# Editing a minibinder against a ketosteroid isomerase homolog

Target, a ketosteroid isomerase homolog from Fontimonas thermophila: MRVEQLPGAVKPLMDLKLAEHIRISGEPSESADADAVAAVVADFHQALQENYREGVLRLFDPSAVVFESGYAEMLDDYVATHLDADLLFAATVKREVLHSEVSVAGDLAYVLTQAASHGSFEGNRIDLRNTETMLLRRIDGQWKIVHIHWSGHDRTSANR

Starting binder, 64 residues: MDVEEMTLEELVRRFGSRFAVLILMANSARRKRRAGEEVSPREAPAERILERFMEYRERRERRR

Computed backbone of the complex, before any changes:
Amino acid sequence: MRVEQLPGAVKPLMDLKLAEHIRISGEPSESADADAVAAVVADFHQALQENYREGVLRLFDPSAVVFESGYAEMLDDYVATHLDADLLFAATVKREVLHSEVSVAGDLAYVLTQAASHGSFEGNRIDLRNTETMLLRRIDGQWKIVHIHWSGHDRTSANR
Amino acid sequence: MDVEEMTLEELVRRFGSRFAVLILMANSARRKRRAGEEVSPREAPAERILERFMEYRERRERRR
Repeated sequence: MRVEQLPGAVKPLMDLKLAEHIRISGEPSESADADAVAAVVADFHQALQENYREGVLRLFDPSAVVFESGYAEMLDDYVATHLDADLLFAATVKREVLHSEVSVAGDLAYVLTQAASHGSFEGNRIDLRNTETMLLRRIDGQWKIVHIHWSGHDRTSANR
Repeated sequence: MDVEEMTLEELVRRFGSRFAVLILMANSARRKRRAGEEVSPREAPAERILERFMEYRERRERRR
């Protein structure tokens, strides 16, 4: 499944200007790389959904760093604690990509994603907006994640 | 400790989306145990994961 085939991903809150930026950078080799980079990000979330730890870990470069809510974790730290929370989160909520931007420059790429996470647990409604920045490098012919930054927001009330 | 009193919004803001949901599940398990109620299979791992995470963060914060 390609990113442009996702329901609702075409018309997010970060609309035409971000999408137009992506179109401007579309050389043939960069377009193929953009598809490969997007696939790595999709595979990451699919592996989380499938509770497939090795499927997640194989996508990282060993030097990767993860940021969330002001905390920084090297890959070993992420694997030791945060990954279990990510797996449980993916099993608990349904994720919908609202918007995604991929940009490739040589052996470096980034993917900017806005997503919604919906669910319910013990009468608690979960309705979150999440932003995700992934940086990737081309290493030995493969795109590997070297950085993720996550941020989130509870949509239900506080931003009226 | 005070996490049982926090709203989802407060949890997300302070800990991020993933840990906020983890904490909600751990809180539910703790409440059910105190009430003698059945804890679901998803809730039990949440408590263990949260405890490991809290210990890990406390060590990191005290290291300078």

The site combined a helical stretch of the target, from Asp77 to Thr92, with strands carrying Tyr71, Phe121, Ile126 and Trp150. Binder helix 1 lay near Asp154, helix 2 crossed Ala85 and Phe89, and helix 3 ran past Asp84 toward Tyr71. Throughout, residues named with numbers above 64 are the target's, and the rest are the binder's.

All structures and binding effects here are model predictions, not experimental findings. Each variant was compared with its parent, the best design at that point, and its edits were carried forward only where stated.

## Tryptophan in place of Tyr56

Tyr56, in helix 3, touched the target's Thr81 and hydrogen-bonded to Asp77. Tryptophan left predicted binding essentially unchanged. Its larger ring kept those contacts and reached Tyr71 and Glu73, so either aromatic residue seemed to fit.

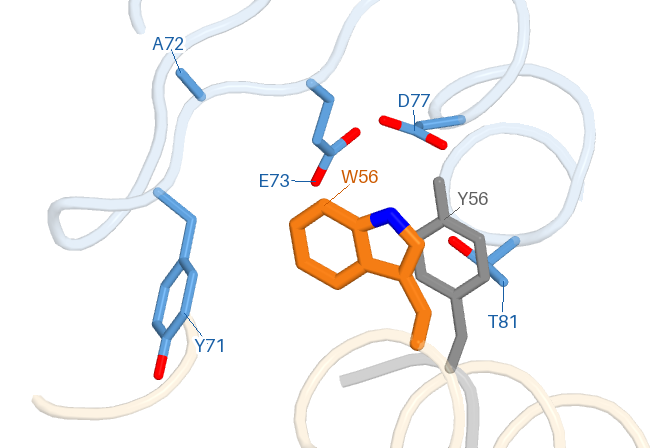
Tryptophan in place of Tyr56 near Tyr71, Asp77 and Thr81, with the old side chain gray, the new one orange and target residues blue. Throughout, dashed lines are the polar contacts of just the one model drawn; the text goes by what most predictions agree on, which may be fewer bonds.

## Tyrosine in place of Phe19

Phe19, in helix 2, rested against the target's His82 and Ala85. The edit was predicted to be neutral. Tyrosine added hydrogen bonds to Thr81 and the His82 backbone, which may only have repaid the cost of taking its hydroxyl out of water.

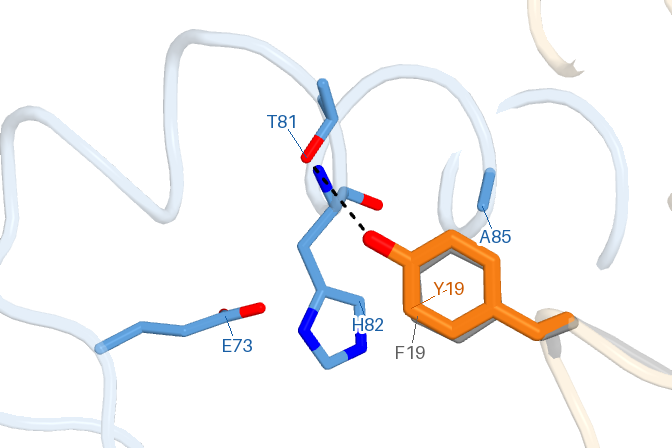
Tyrosine in place of Phe19, beside Thr81, His82 and Ala85.

## Tyrosine in place of Arg14

Arg14, in helix 1, only grazed the target's Ser69 and Tyr71. Predicted binding held steady. Tyrosine was just as distant, suggesting a peripheral position.

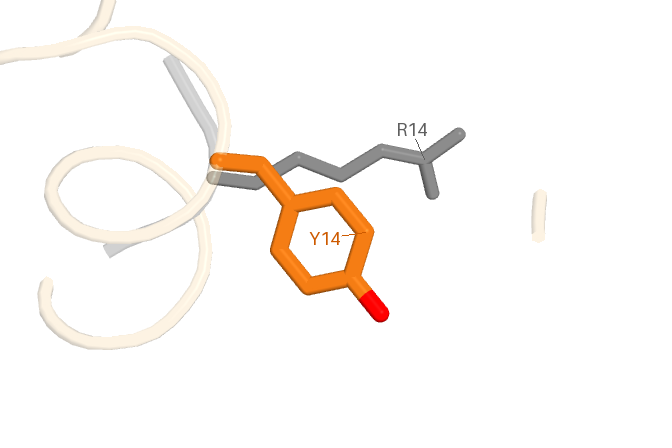
Tyrosine in place of Arg14, with no target residue close enough to draw.

## Glycine in place of Phe15, phenylalanine in place of Leu22

Phe15, in helix 1, brushed the target's Glu68 and Ser69, while Leu22, in helix 2, brushed Ala85 and Leu88. Together the edits brought a large predicted loss. Phe22 packed against Ala85, but Phe19 lost its contact there. Crowding by the new ring or a helix loosened by glycine could have been responsible.

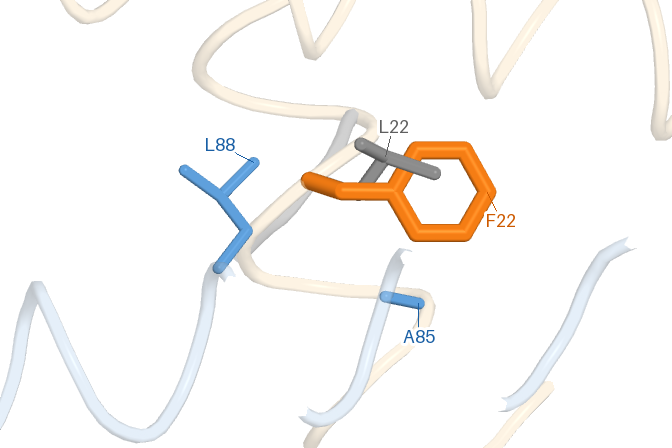
Phenylalanine in place of Leu22, beside Ala85 and Leu88.

## Isoleucine in place of Met25, tryptophan in place of Tyr56

Met25, in helix 2, lay against the target's Leu88 and Phe121, and Tyr56 against Asp77 and Thr81. The pair was predicted to boost binding and became the parent. Ile25 kept methionine's partners, and Trp56 reached Tyr71 and Glu73. Since tryptophan alone had been neutral, the gain probably needed isoleucine, a less flexible fit for this nonpolar patch.

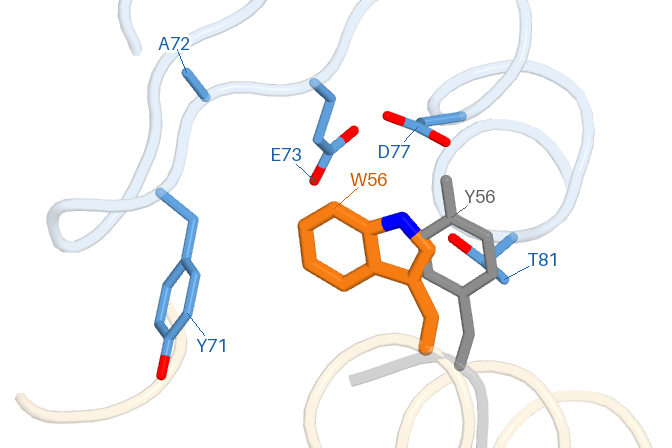
Tryptophan in place of Tyr56, among Tyr71, Glu73 and Asp77.

## Isoleucine in place of Phe15, glutamate in place of Arg42

The Phe15 backbone hydrogen-bonded to the target's Ser69, and Arg42, in helix 3, leaned on Leu88. Predicted binding fell sharply. Both new residues made only glancing contact, and the backbone bond disappeared. Either edit may have unsettled the fit.

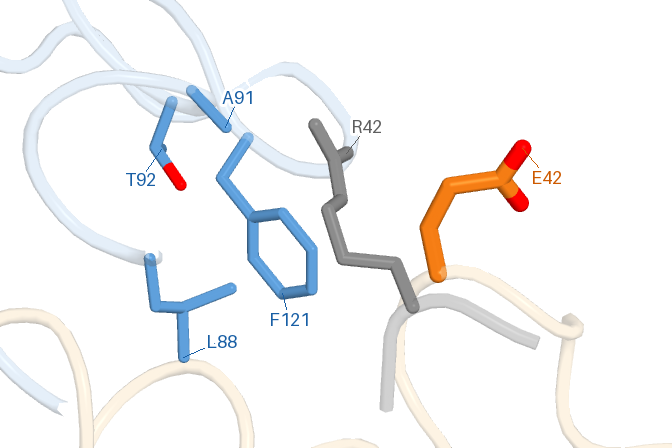
Glutamate in place of Arg42, near Leu88, Ala91 and Thr92.

## Glutamine in place of Arg60

Arg60, late in helix 3, formed a salt bridge with the target's Asp77 and a hydrogen bond to the Ala72 backbone. The result was a predicted gain, and the edit was carried forward. Gln60 gave up both bonds and settled against Tyr71. Exposed salt bridges often contribute little, and the shorter, neutral side chain may have sat more comfortably.

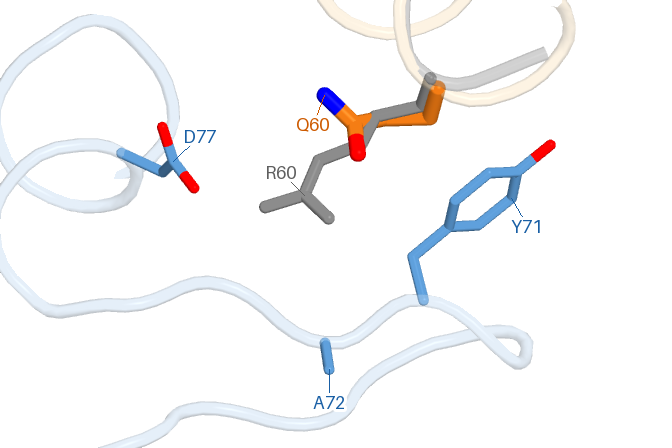
Glutamine in place of Arg60, near Tyr71, Ala72 and Asp77.

## Isoleucine in place of Arg52, valine in place of Arg64

Arg52, in helix 3, paired with the target's Asp84 and bonded to the Ala80 backbone, while terminal Arg64 skimmed Tyr71. There was no clear predicted change. Ile52 packed against Thr81 and Val64 made no lasting contact, so the salt bridge appeared dispensable.

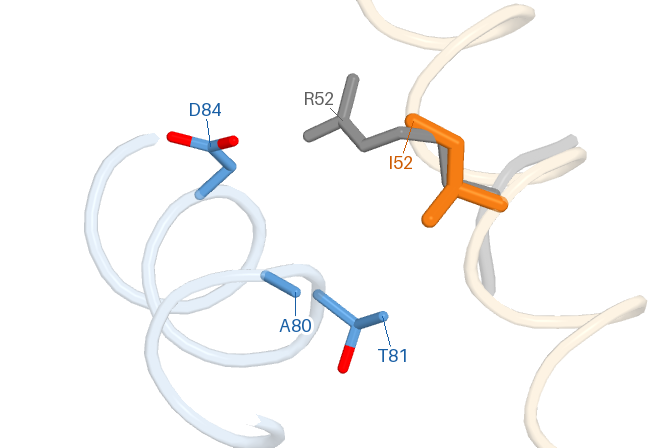
Isoleucine in place of Arg52, near Ala80, Thr81 and Asp84.

## Tryptophan in place of Glu61, leucine in place of Arg64

Glu61, in helix 3, hydrogen-bonded to the target's Tyr71, which Arg64 only skimmed. These edits were predicted to diminish binding. Trp61 hardly reached Tyr71, and Leu64 had no stable partner. As valine had been tolerated at 64, the lost hydrogen bond was the likelier cause.

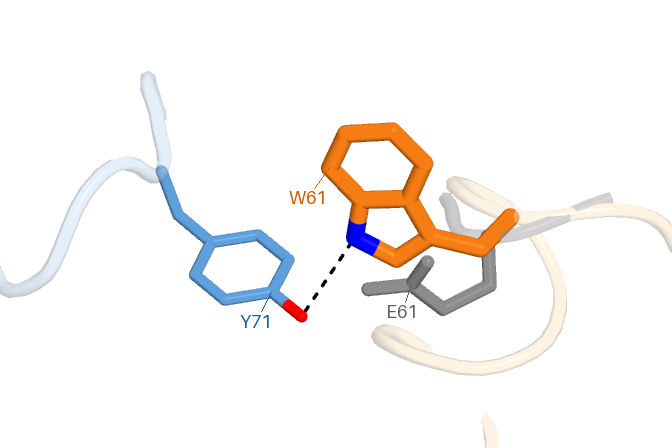
Tryptophan in place of Glu61, near Tyr71.

## Lysine in place of Arg52, aspartate in place of Glu61

Arg52 held the target's Ala80 and Asp84, and Glu61 held Tyr71. The prediction stayed level. Lys52 formed no salt bridge, whereas Asp61 kept the hydrogen bond and also packed against Tyr71. Both edits may have been harmless, or their effects may have cancelled.

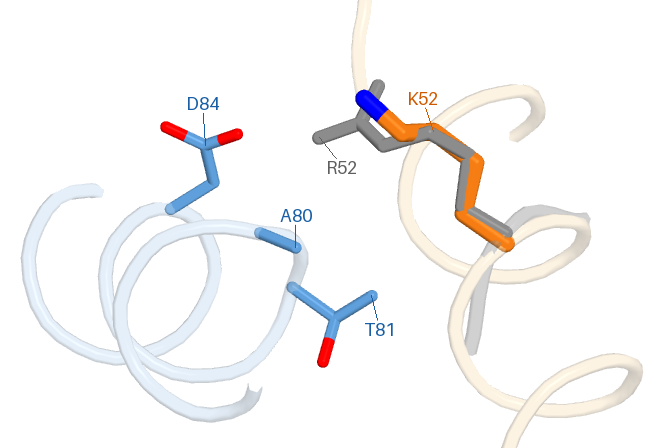
Lysine in place of Arg52, near Ala80, Thr81 and Asp84.

## Histidine in place of Gly16, arginine in place of Glu61

Gly16, in the loop after helix 1, bonded through its backbone to the target's Ser69, and Glu61 bonded to Tyr71. A predicted loss followed. Arg61 still bonded to Tyr71, but His16 lost Ser69, and Leu8 and Glu9 let go of Asp154. A side chain in this turn may have displaced helix 1, though the charge reversal at 61 could also have mattered.

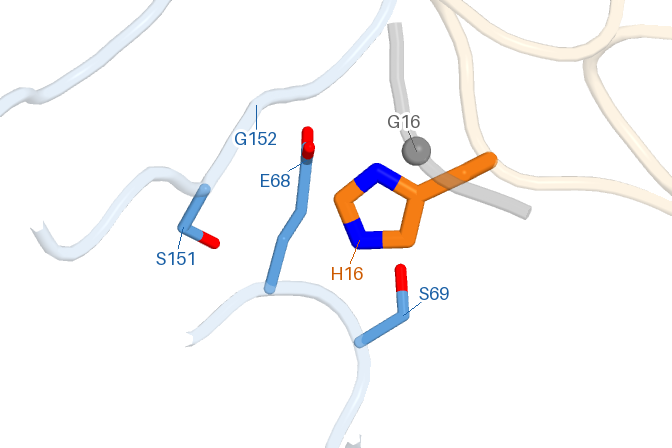
Histidine in place of Gly16, near Glu68, Ser69 and Gly152.

## Leucine in place of both Phe15 and Gly16

Phe15 lay at the edge of the target's Ser69, to which Gly16 was bonded. The double edit was predicted to diminish binding greatly. Leu15 grazed Gly152, Leu16 lost the Ser69 bond, and helix 1 again lost contacts with Asp154. The turn probably depended on glycine's backbone freedom, on Phe15 supporting the fold, or on both.

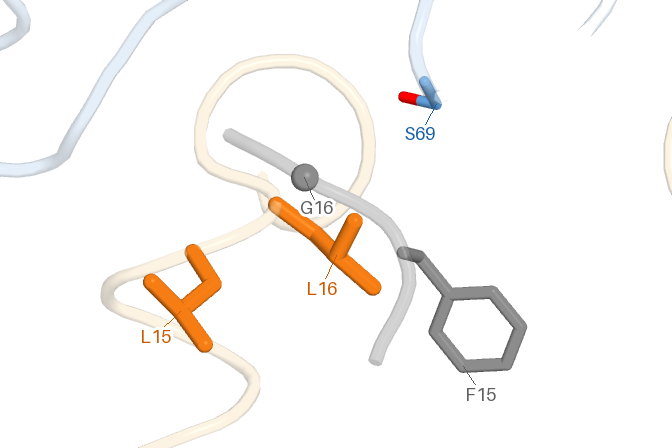
Leucines in place of Phe15 and Gly16 near Ser69, with the old binder laid onto the new pose.

## Tyrosine in place of Phe19

In this later parent, Phe19 still rested against the target's His82 and Ala85. Tyrosine again made no appreciable difference to predicted binding. The same hydrogen bonds to Thr81 and His82 appeared, suggesting that the ring mattered more than the hydroxyl.

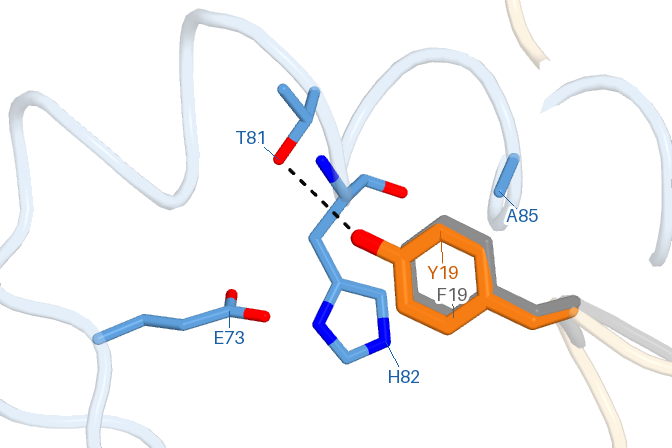
Tyrosine in place of Phe19, next to Thr81, His82 and Ala85.

## Asparagine in place of Trp56

Trp56 spanned the target's Tyr71, Glu73, Asp77 and Thr81, hydrogen-bonding to Asp77. Asparagine gave a predicted loss. It reached only Thr81, and Gln60 slipped off Tyr71. The small amide apparently could not cover this surface as an aromatic ring did.

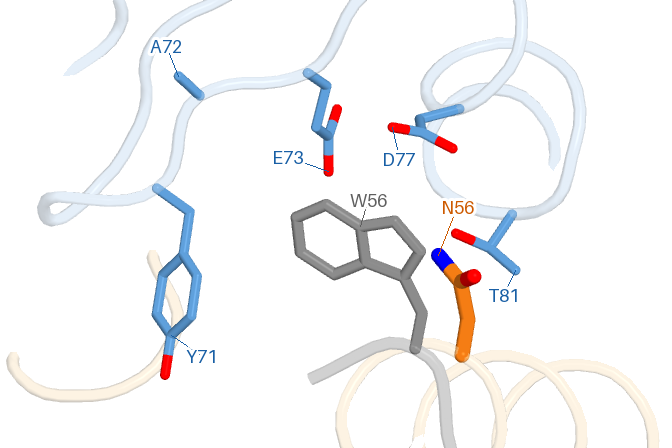
Asparagine in place of Trp56, near Tyr71, Asp77 and Thr81.

## Lysine in place of Leu22, methionine in place of Leu24

In helix 2, Leu22 lightly met the target's Ala85 and Leu88, and Leu24 touched Ile126. The predicted loss was large. Lys22 pressed against Ala85, Leu88 and Phe89, while Met24 added Phe121. Placing a charge among nonpolar residues plausibly outweighed the extra contact, although neither edit was tested alone.

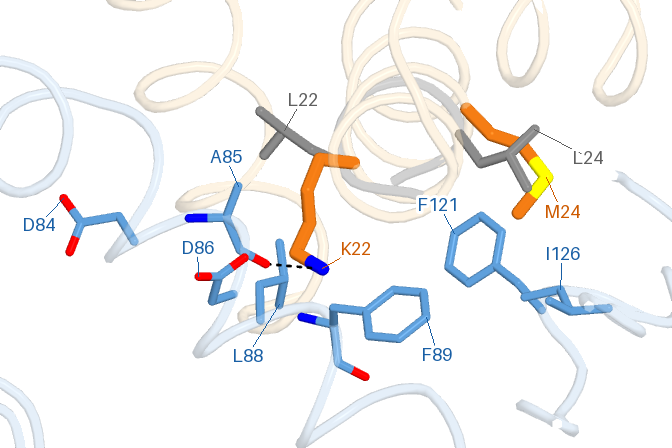
Lysine in place of Leu22 and methionine in place of Leu24, near Leu88, Phe89, Phe121 and Ile126.

## Methionine in place of Phe53

Phe53, in helix 3, had no consistent contact with the target. Methionine was predicted to diminish binding. It reached Thr81 and His82, while Ser17 lost Phe89. These contacts did not explain the result; the ring may have braced the binder's own core.

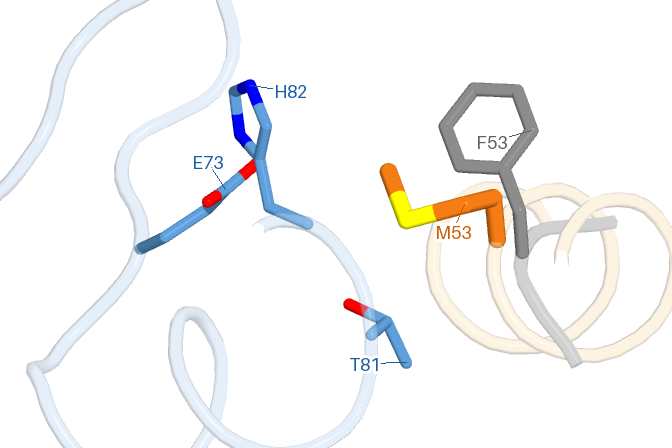
Methionine in place of Phe53, near Thr81 and His82.

## Leucine in place of Arg13, glutamate in place of Ser17

Arg13, in helix 1, stood clear of the target, while Ser17, at the start of helix 2, touched Phe89 and hydrogen-bonded to Asn130. Predicted binding barely moved. Leu13 brushed Ser69, and Glu17 preserved both of serine's interactions, which probably made it an adequate substitute.

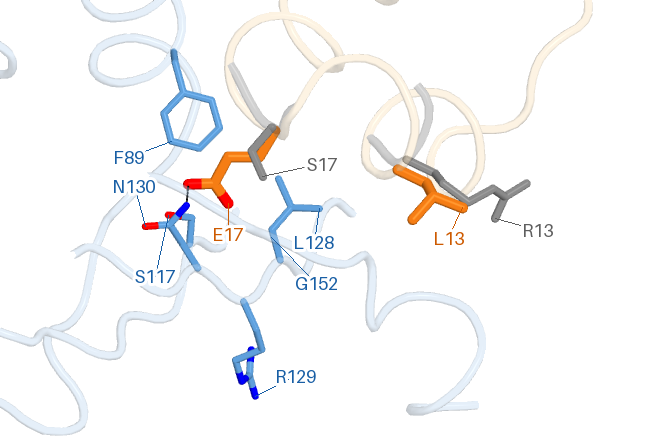
Leucine in place of Arg13 and glutamate in place of Ser17, near Phe89 and Asn130.

## Alanine in place of Glu43, aspartate in place of Glu61

Glu43, in helix 3, touched the target's Phe121 close to the like-charged Glu122, and Glu61 bonded to Tyr71. This variant showed a predicted gain and became the parent. Ala43 left the interface, and Asp61 added packing to its Tyr71 bond. Relief of charge repulsion was a likely reason, since Asp61 had brought no gain alongside Lys52, but neither edit was isolated.

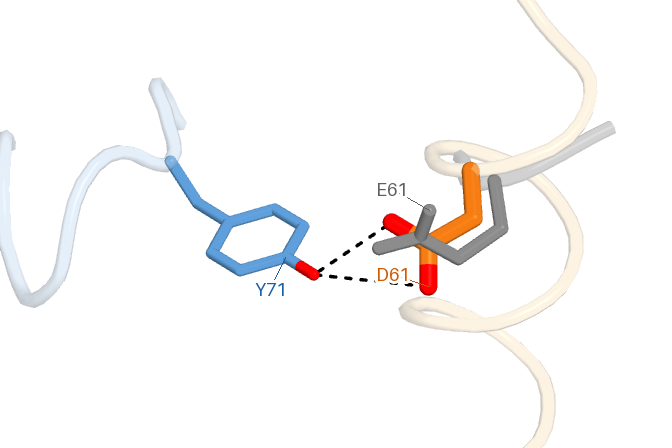
Aspartate in place of Glu61, beside Tyr71.

## Proline in place of Ser17, glycine in place of Ala20

Ser17 engaged the target's Phe89 and Asn130, while Ala20, also in helix 2, had no regular partner. The outcome was a predicted loss. Pro17 touched Gly152 instead, and Gly20 stayed clear of the target. Proline could not make the Asn130 hydrogen bond, and glycine may have weakened the helix.

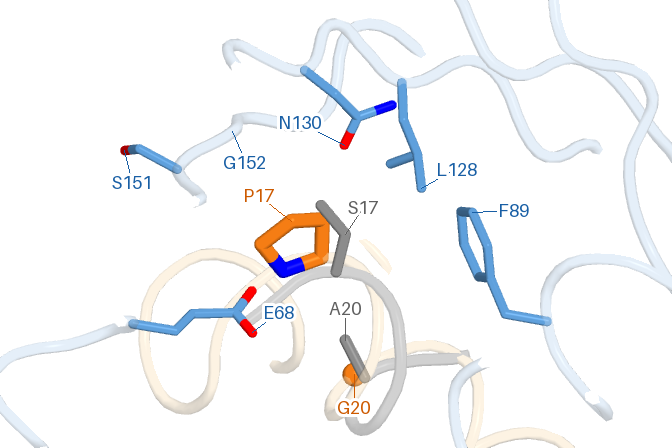
Proline in place of Ser17 and glycine in place of Ala20, near Phe89, Asn130 and Gly152.

## The best design and what the predictions favor

The best design carried Ile25, Ala43, Trp56, Gln60 and Asp61. It showed a large predicted gain over the start, with a confidently modelled interface.

Final binder: MDVEEMTLEELVRRFGSRFAVLILIANSARRKRRAGEEVSPRAAPAERILERFMEWRERQDRRR

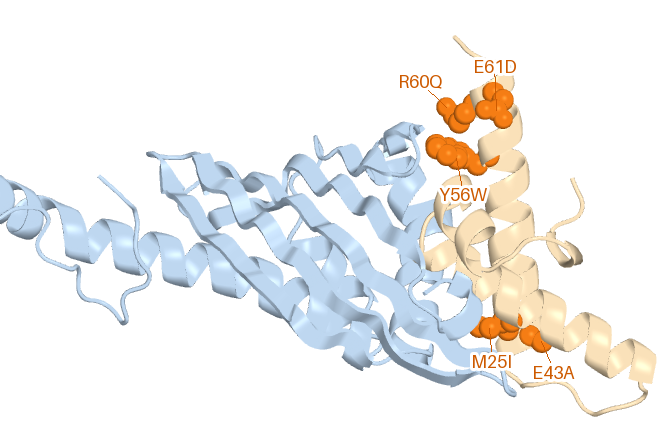
The final complex, with the target pale blue, the binder pale orange and side chains that differ from the start as orange spheres.

Helix 2 carried the center of the interface. The predictions favored nonpolar side chains there, with Val21, Leu22, Leu24 and Ile25 facing the target's Leu88, Phe89, Phe121 and Ile126, and an aromatic ring at 19. They also favored a side chain at 17 able to hydrogen-bond to Asn130. Arg18 paired with Asp86, and Leu8 and Glu9 met Asp154, but these were never edited.

Around the target's Tyr71 and Asp77, the predictions favored a large aromatic at 56, glutamine over arginine at 60, and an acidic residue at 61. Positions 13, 14, 52 and 64 appeared tolerant.

The predictions argued against an acid at 43 beside the target's Glu122, and against replacing Phe53. Every variant that altered Phe15, Gly16, Leu22 or Arg42 also gave a predicted loss, always with a second edit present, so keeping these residues was the favored choice.